# Shaping a helical minibinder against a YolD-like protein

A phenylalanine on a loop was the landmark of this site on the YolD-like protein from Priestia koreensis. The neighboring strands offered a tyrosine, a methionine and several polar side chains, and the chain ended nearby in an isoleucine. The binder was a three-helix miniprotein of 77 residues. Every gain, loss and neutral effect described here, like every structure, was a computational estimate and not a measurement.

Target sequence: MKKWQPFASIPEQFQGIRSLVSAQSKIIKPVLEQDQEDRMNYLLKTALHNDQLVYLTYYHDGELRTEMGRIKKVMLYGTTLQFVDTFNEQHERLLTDVVDVQLI

Starting binder: SQVADEARRARKKSKKELRRRIGIAGDIIRSIPAMIEDTARNGGGSPEAQRRIDLLNRLAALMQMHKNIDQEALAAQ

Here is the predicted structure of the unmutated complex.
Amino acid sequence: MKKWQPFASIPEQFQGIRSLVSAQSKIIKPVLEQDQEDRMNYLLKTALHNDQLVYLTYYHDGELRTEMGRIKKVMLYGTTLQFVDTFNEQHERLLTDVVDVQLI
Amino acid sequence: SQVADEARRARKKSKKELRRRIGIAGDIIRSIPAMIEDTARNGGGSPEAQRRIDLLNRLAALMQMHKNIDQEALAAQ
């Protein structure tokens, strides 16, 4: 009945393409909708208040990157957050570069 | 790429720092199976429990990436 070429194979196509052009491909920084921003701000506040581990995804130099750690401070006037990773190494991230926060 | 950037940073680290990081990653990797079991037991098959299990598996993969990078940098010194 159905030829075996479903849309579900798109991620595999991207994996192959990514390995061929990884040094040349850059994405544009994602723009969050207002409700995505509100959800992210709620999760950031929750993680900070409870000193909770998070999976942080952020934009860096044309790609999305992910690390695990704890959010120790959010400096709204400075538009940054302090993130301490699982190796106890501190990073300062621009809030505008953060695209996703997932509580662990 | 994240791997390439982390490999560059790892080459600048001392042996002591690399060994510390390798130990931490190993400890986290070893702890994750129990966390997954606890999540599965407490979650009753809920979508929220499965999401947390998926995140724990992604965490294990991330820690393994860092451990591999640091071990390679340590061996190169």

In the starting model, binder helix 2 lay against the target's T86, F87 and E89. Helix 3 ran from I104 past Y55 and M68 to E67 and F87, while helix 1 met R65, T66 and E67. Each mutant of the binder was built on, and compared with, the best design so far, called the template.

## The F87 loop and the E67 strand

The first mutant combined K13→D and R21→F. Both original residues formed salt bridges with the target's E89, and R21 also rested against F87. The pair was predicted to destabilize the complex severely, and no reliable binding arrangement emerged. Removing two positive charges near a glutamate while adding a negative one was a plausible cause, though the blame could not be divided.

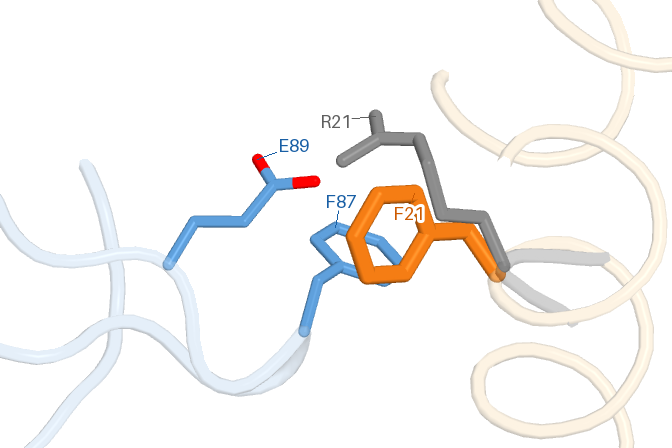
R21→F overlaid on the template's pose beside target F87 and E89, with the old side chain in gray, the new one in orange and target residues in blue. In every panel, a dashed line is a polar contact in that particular model; the text follows the consensus of the predictions, so the two can differ.

In helix 1, Q2→R came with E6→W. Q2 had leaned on the target's R65 and hydrogen-bonded to E67 and the T66 backbone, whereas E6 sat near the like charge of E67. This mutant ranked worse, and its placement was uncertain. Any relief from removing E6 may have been outweighed by the bulk of tryptophan, or by losing the glutamine's bonds and putting an arginine beside R65.

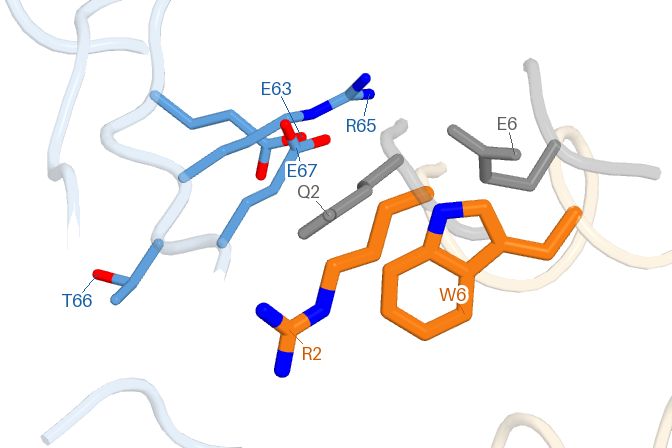
Q2→R and E6→W with target E63, R65, T66 and E67.

H66→F changed a helix 3 histidine that hydrogen-bonded to the target's E67 and touched F87. Predicted binding was far worse, with no dependable pose to inspect. Phenylalanine kept an aromatic ring, but a larger one with no nitrogen to offer the glutamate, so either size or polarity could have mattered.

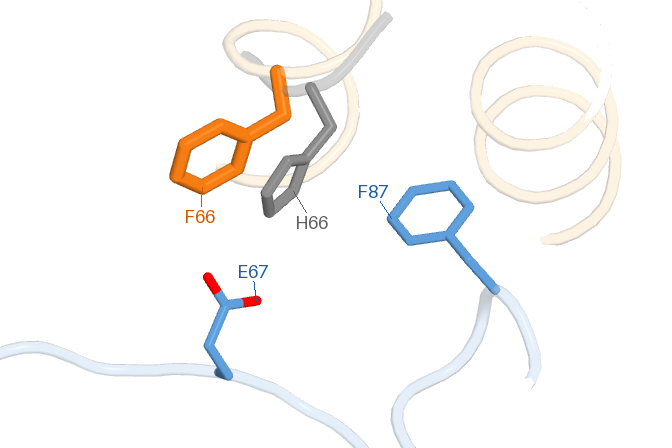
H66→F overlaid on the template's pose near target E67 and F87.

Next came R21→H with R52→K. R21 served both F87 and E89 on the target, while R52 lay against I104 and hydrogen-bonded to its backbone. Together the substitutions were predicted to be very harmful, and the binder could not be placed with confidence. Histidine is shorter than arginine and mostly uncharged, and lysine has fewer hydrogen-bond donors, so both contacts could have suffered.

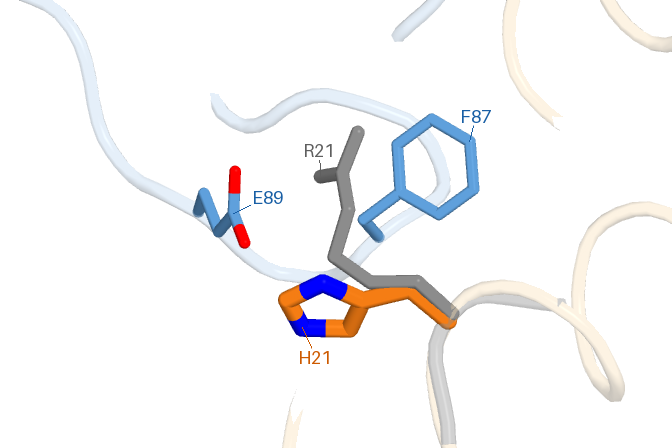
R21→H overlaid on the template's pose beside target F87 and E89.

E17→Y was paired with D70→A. E17 had placed its negative charge close to the target's E89, and D70 had no lasting contact with the target. The mutant was predicted to bind better and became the template. Y17 lay against E89 and hydrogen-bonded to it, A70 remained out of contact, and the binder's K13 lost its salt bridge to E89. Trading repulsion for a hydrogen bond was the likeliest explanation, although neither substitution was tested alone.

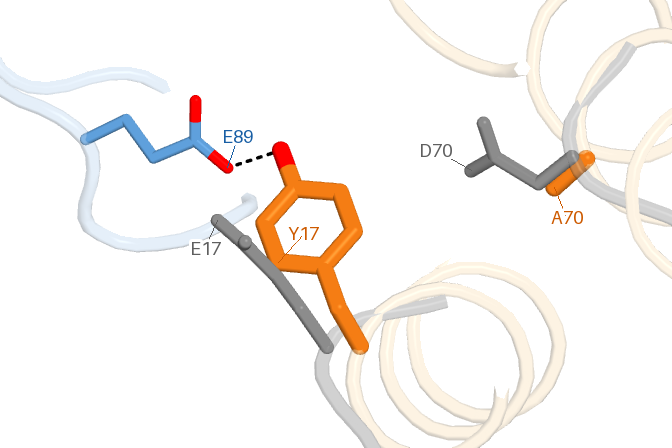
E17→Y and D70→A, with target E89.

On this template, R20→F and R51→K replaced arginines that hydrogen-bonded to the target's F87 backbone and to Q102, respectively. The result ranked far worse and gave no trustworthy pose. A phenylalanine side chain could not have kept the backbone bond, and lysine may have reached Q102 less well.

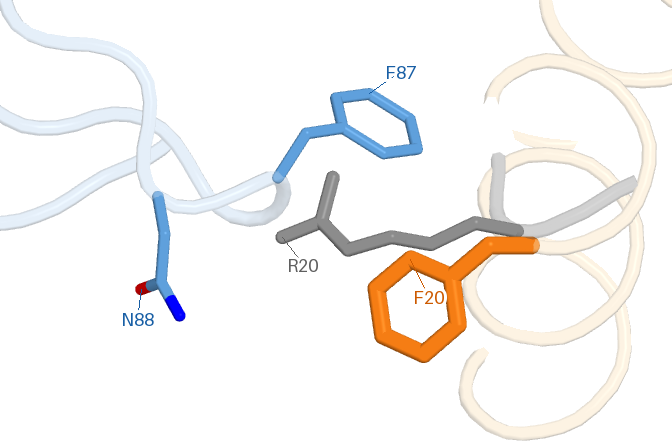
R20→F overlaid on the template's pose near target F87 and N88.

## From the target's C-terminus across to F87

R52→F, made alone, replaced the arginine that hydrogen-bonded to the backbone of the target's I104. It was predicted to destabilize the complex. The new ring only grazed I104. Backbone hydrogen bonds appeared between binder positions 55 and 59 and the target's Y55, but the binder's I28 lost contact with T86. The phenylalanine seemed to have given up a polar bond for very little packing.

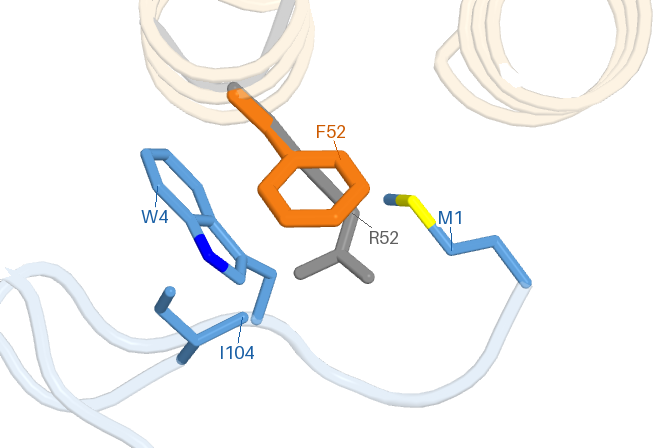
R52→F with target M1, W4 and I104, the old binder overlaid on the new pose.

In helix 2, R21→W was combined with I28→T. R21 had contacted the target's F87 and E89, and I28 had rested on T86. The model predicted much worse binding and settled on no convincing arrangement. Tryptophan could not form the salt bridge, and threonine offered less nonpolar surface. Like the earlier ring replacements at position 21, this one came with a second substitution, so the case for arginine remained indirect.

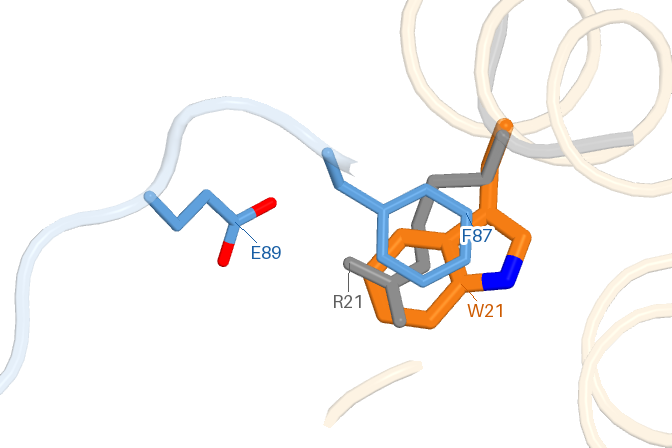
R21→W overlaid on the template's pose beside target F87 and E89.

H66→M revisited the histidine, whose only steady contact in this template was with the target's F87. The substitution was predicted to be harmful. Methionine still touched F87, so the contacts did not explain the loss. Taken with the phenylalanine result, it suggested that a compact polar ring suited this spot near E67 better than a nonpolar side chain.

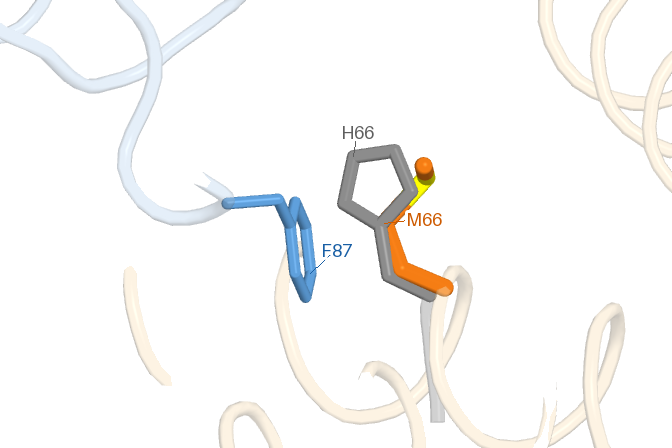
H66→M beside target F87.

A25→I and L59→M altered the binder residues lying against the target's F87 and M68, respectively. This mutant ranked far worse. The binder adopted a different pose, with I25 against the target's Y55 and M59 against T57 and D100. Extra bulk at 25 or extra length at 59 may have been incompatible with the original fit.

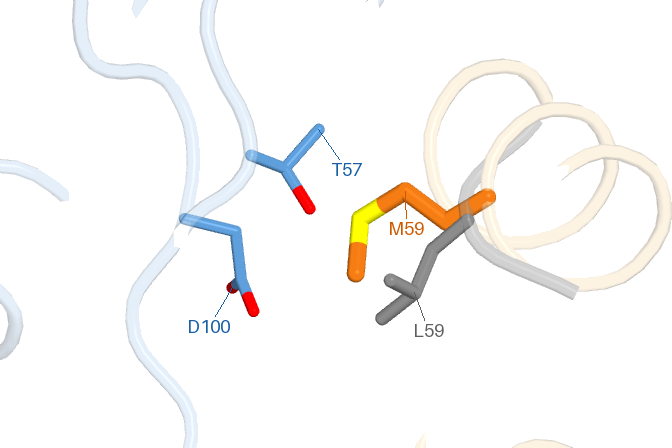
L59→M with target T57 and D100, the old binder overlaid on the new pose.

R52→D reversed the charge of the residue bonded to the target's I104 backbone. It was predicted to bind worse. The aspartate made no persistent contact, and the binder's I28 again came away from T86. A short acidic side chain could not donate the hydrogen bond, and it might also have been repelled by the target's terminal carboxylate.

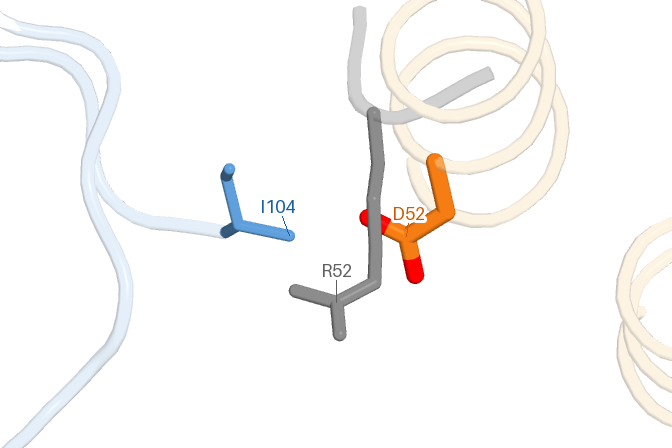
R52→D near target I104.

A25→P went in with L55→H. The alanine had touched the target's F87, and the leucine had lain against Q102. The combination was predicted to destabilize the complex greatly, leaving the pose unresolved. Proline lacks the backbone NH that a helix relies on and may have distorted helix 2, while histidine made a nonpolar contact more polar.

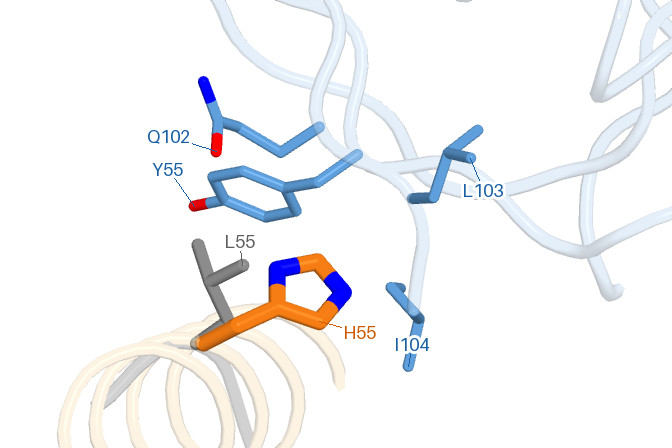
L55→H overlaid on the template's pose among target Y55, Q102, L103 and I104.

## Around M68, Y55 and I104

L59→H changed only the leucine facing the target's M68. It ranked about level with the template and was not kept. Histidine preserved the M68 contact, although the binder's I28 lost touch with T86. Leucine's hydrophobicity apparently earned little here, and losing the T86 contact did not always carry a net cost.

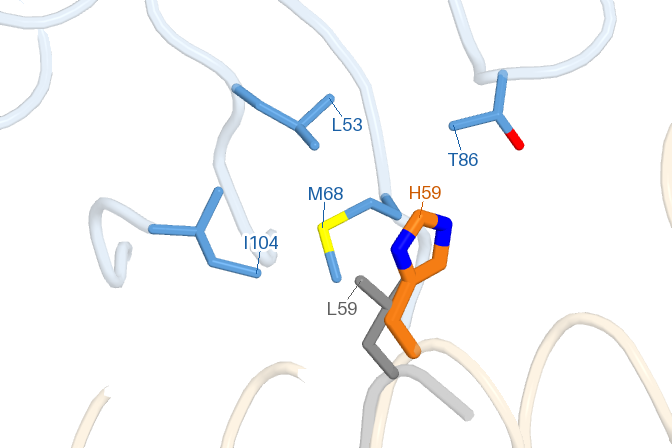
L59→H with target L53, M68, T86 and I104.

L59→A shortened that same M68-facing leucine to a methyl group. The mutant was predicted to bind far better and became the template. Alanine still reached M68, and no new contact accounted for the gain. One reasonable inference was that leucine had been slightly too large, and that alanine, which also favors helices, let helix 3 sit more comfortably. That fitted both the neutral result for the similarly sized histidine and the poor showing of the pair containing methionine.

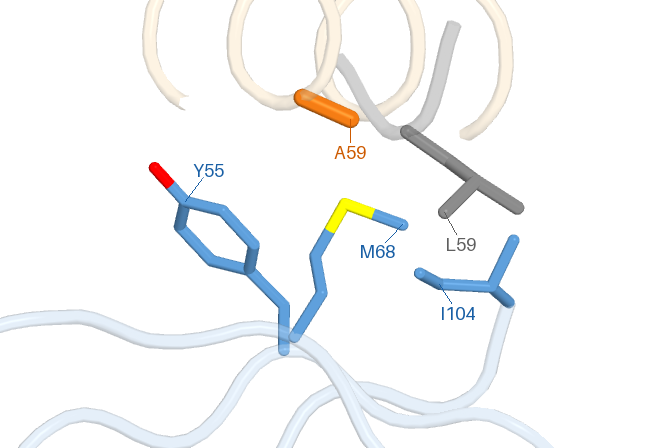
L59→A with target Y55, M68 and I104.

A34→G removed the methyl group from a helix 2 position with no regular target contact. It was predicted to be harmless but no help, and the template stayed as it was. Glycine made no steady contact either, and any cost to the helix did not show.

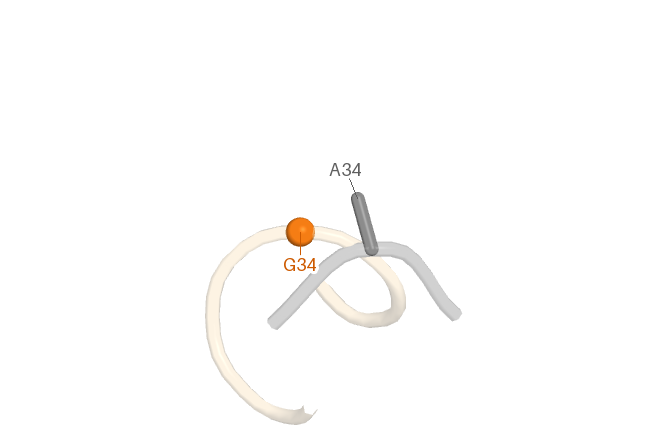
A34→G, with no target residue close enough to be drawn.

L56→V and R58→I were made together in helix 3. L56 only brushed the target's I104, whereas R58 lay along Y55 and hydrogen-bonded to Q102. Predicted binding fell sharply. The binder moved to another pose, where I58 met the target's F14 and V56 had no stable partner. Losing the arginine's dual role seemed the likelier cause, but two β-branched residues could also have strained the helix.

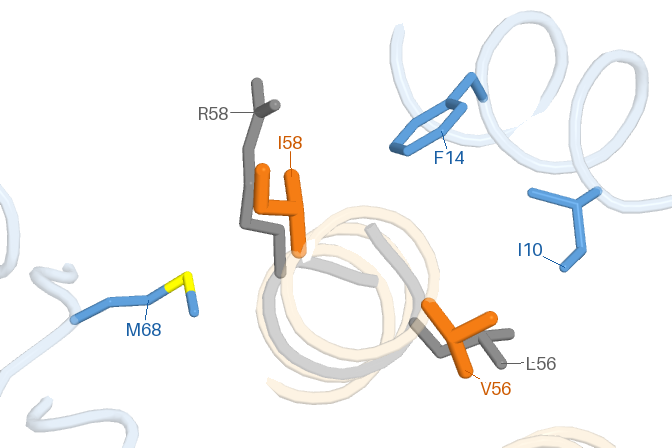
R58→I and L56→V with target I10, F14 and M68, the old binder overlaid on the new pose.

L56→F enlarged the leucine that skimmed the target's I104. The predicted effect was neutral, so the leucine was retained. The ring found no lasting contact, suggesting that this position lay at the fringe of the interface.

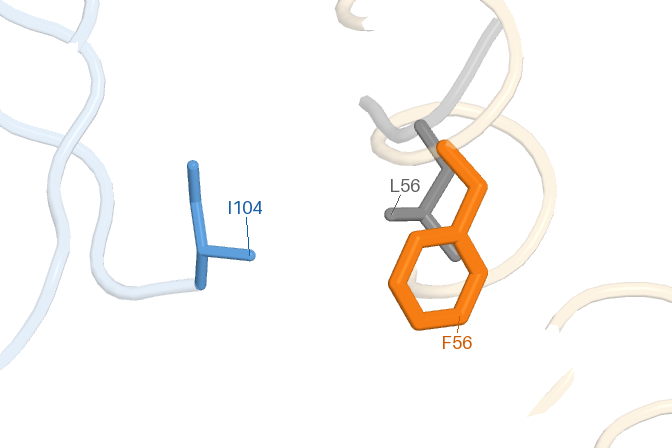
L56→F near target I104.

## The E67 and I104 edges

E6→R and H66→V changed two binder residues near the target's E67. E6 shared its charge, while H66 hydrogen-bonded to it and touched F87. The mutant ranked far worse and had no reliable pose. An arginine might have complemented E67, but any such benefit was hidden. Valine could not keep the hydrogen bond, and its involvement would fit the other nonpolar replacements of H66, although position 6 could not be cleared.

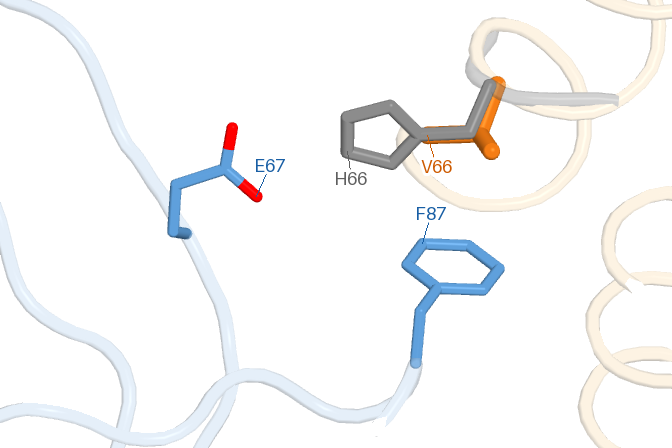
H66→V overlaid on the template's pose near target E67 and F87.

R52→F was then tried on the template carrying A59, where the arginine made only glancing contact with the target's I104. This time it was predicted to stabilize the complex, and it was kept. F52 settled against I104, and the binder's L62 gained contact with M68. The two backgrounds for this substitution differed only at position 59. With alanine there, the arginine no longer had a steady hydrogen bond to lose, and helix 3 may have been better placed to bring a ring onto the isoleucine.

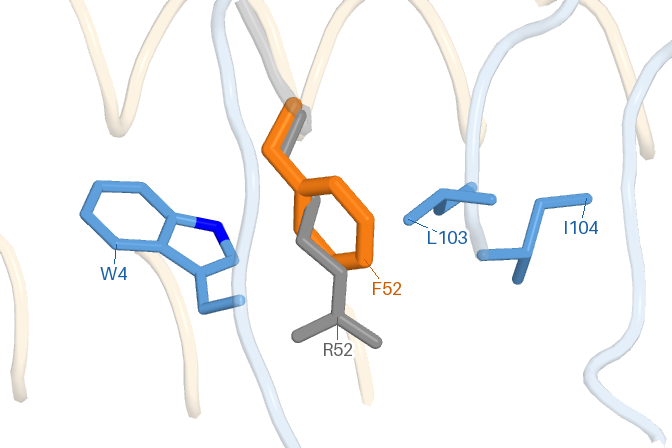
R52→F with target W4, L103 and I104, the old binder overlaid on the new pose.

## The whole binding surface

That last mutant was the best design overall. It carried E17→Y, R52→F, L59→A and D70→A, ranked far better than the starting binder, and had a confidently predicted interface.

Final binder: SQVADEARRARKKSKKYLRRRIGIAGDIIRSIPAMIEDTARNGGGSPEAQRFIDLLNRAAALMQMHKNIAQEALAAQ

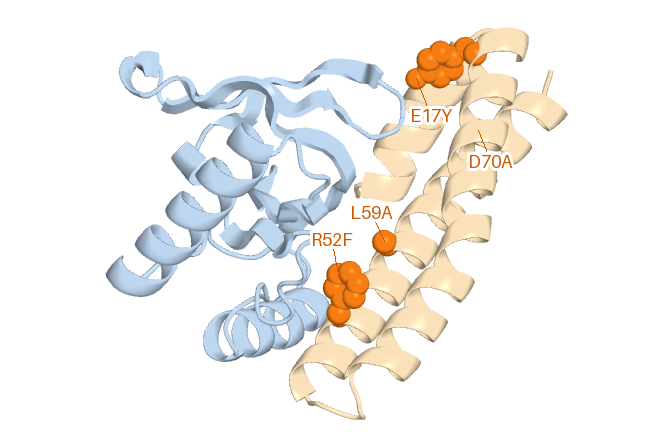
The whole final complex, with the target in pale blue, the binder in pale orange and the side chains that differ from the start as orange spheres.

The predictions favored enclosing the target's F87 with binder R21, I24, A25, M63 and H66, while R20 bonded to its backbone and I28 covered T86. Histidine, able both to touch F87 and to bond to E67, was preferred to phenylalanine or methionine at 66. Beside the target's E89, the favored arrangement was a positive charge at 21 and a neutral hydrogen-bond donor, tyrosine, in place of an acid at 17. The evidence for positions 17, 20, 21, 25 and 28 came only from paired substitutions.

Across the strands, the models favored a small side chain at binder position 59 against the target's M68, with L55 and L62 providing nonpolar packing around it. R58 supplied both a long surface for the target's Y55 and a donor for Q102, though it too was only changed in a pair. At the target's I104, phenylalanine at 52 was favored only once position 59 was alanine. Helix 1 kept Q2 bonded to the target's backbone and D5 paired with R65, while positions 34 and 56 tolerated the single substitutions tried.

The predictions argued against an acid at 52, a nonpolar residue at 66, and unnecessary bulk facing M68. Less directly, they discouraged enlarging A25 or making it proline, placing negative charge near the target's E89, and exchanging the arginines at 20, 21 and 58 for side chains unable to keep their polar contacts.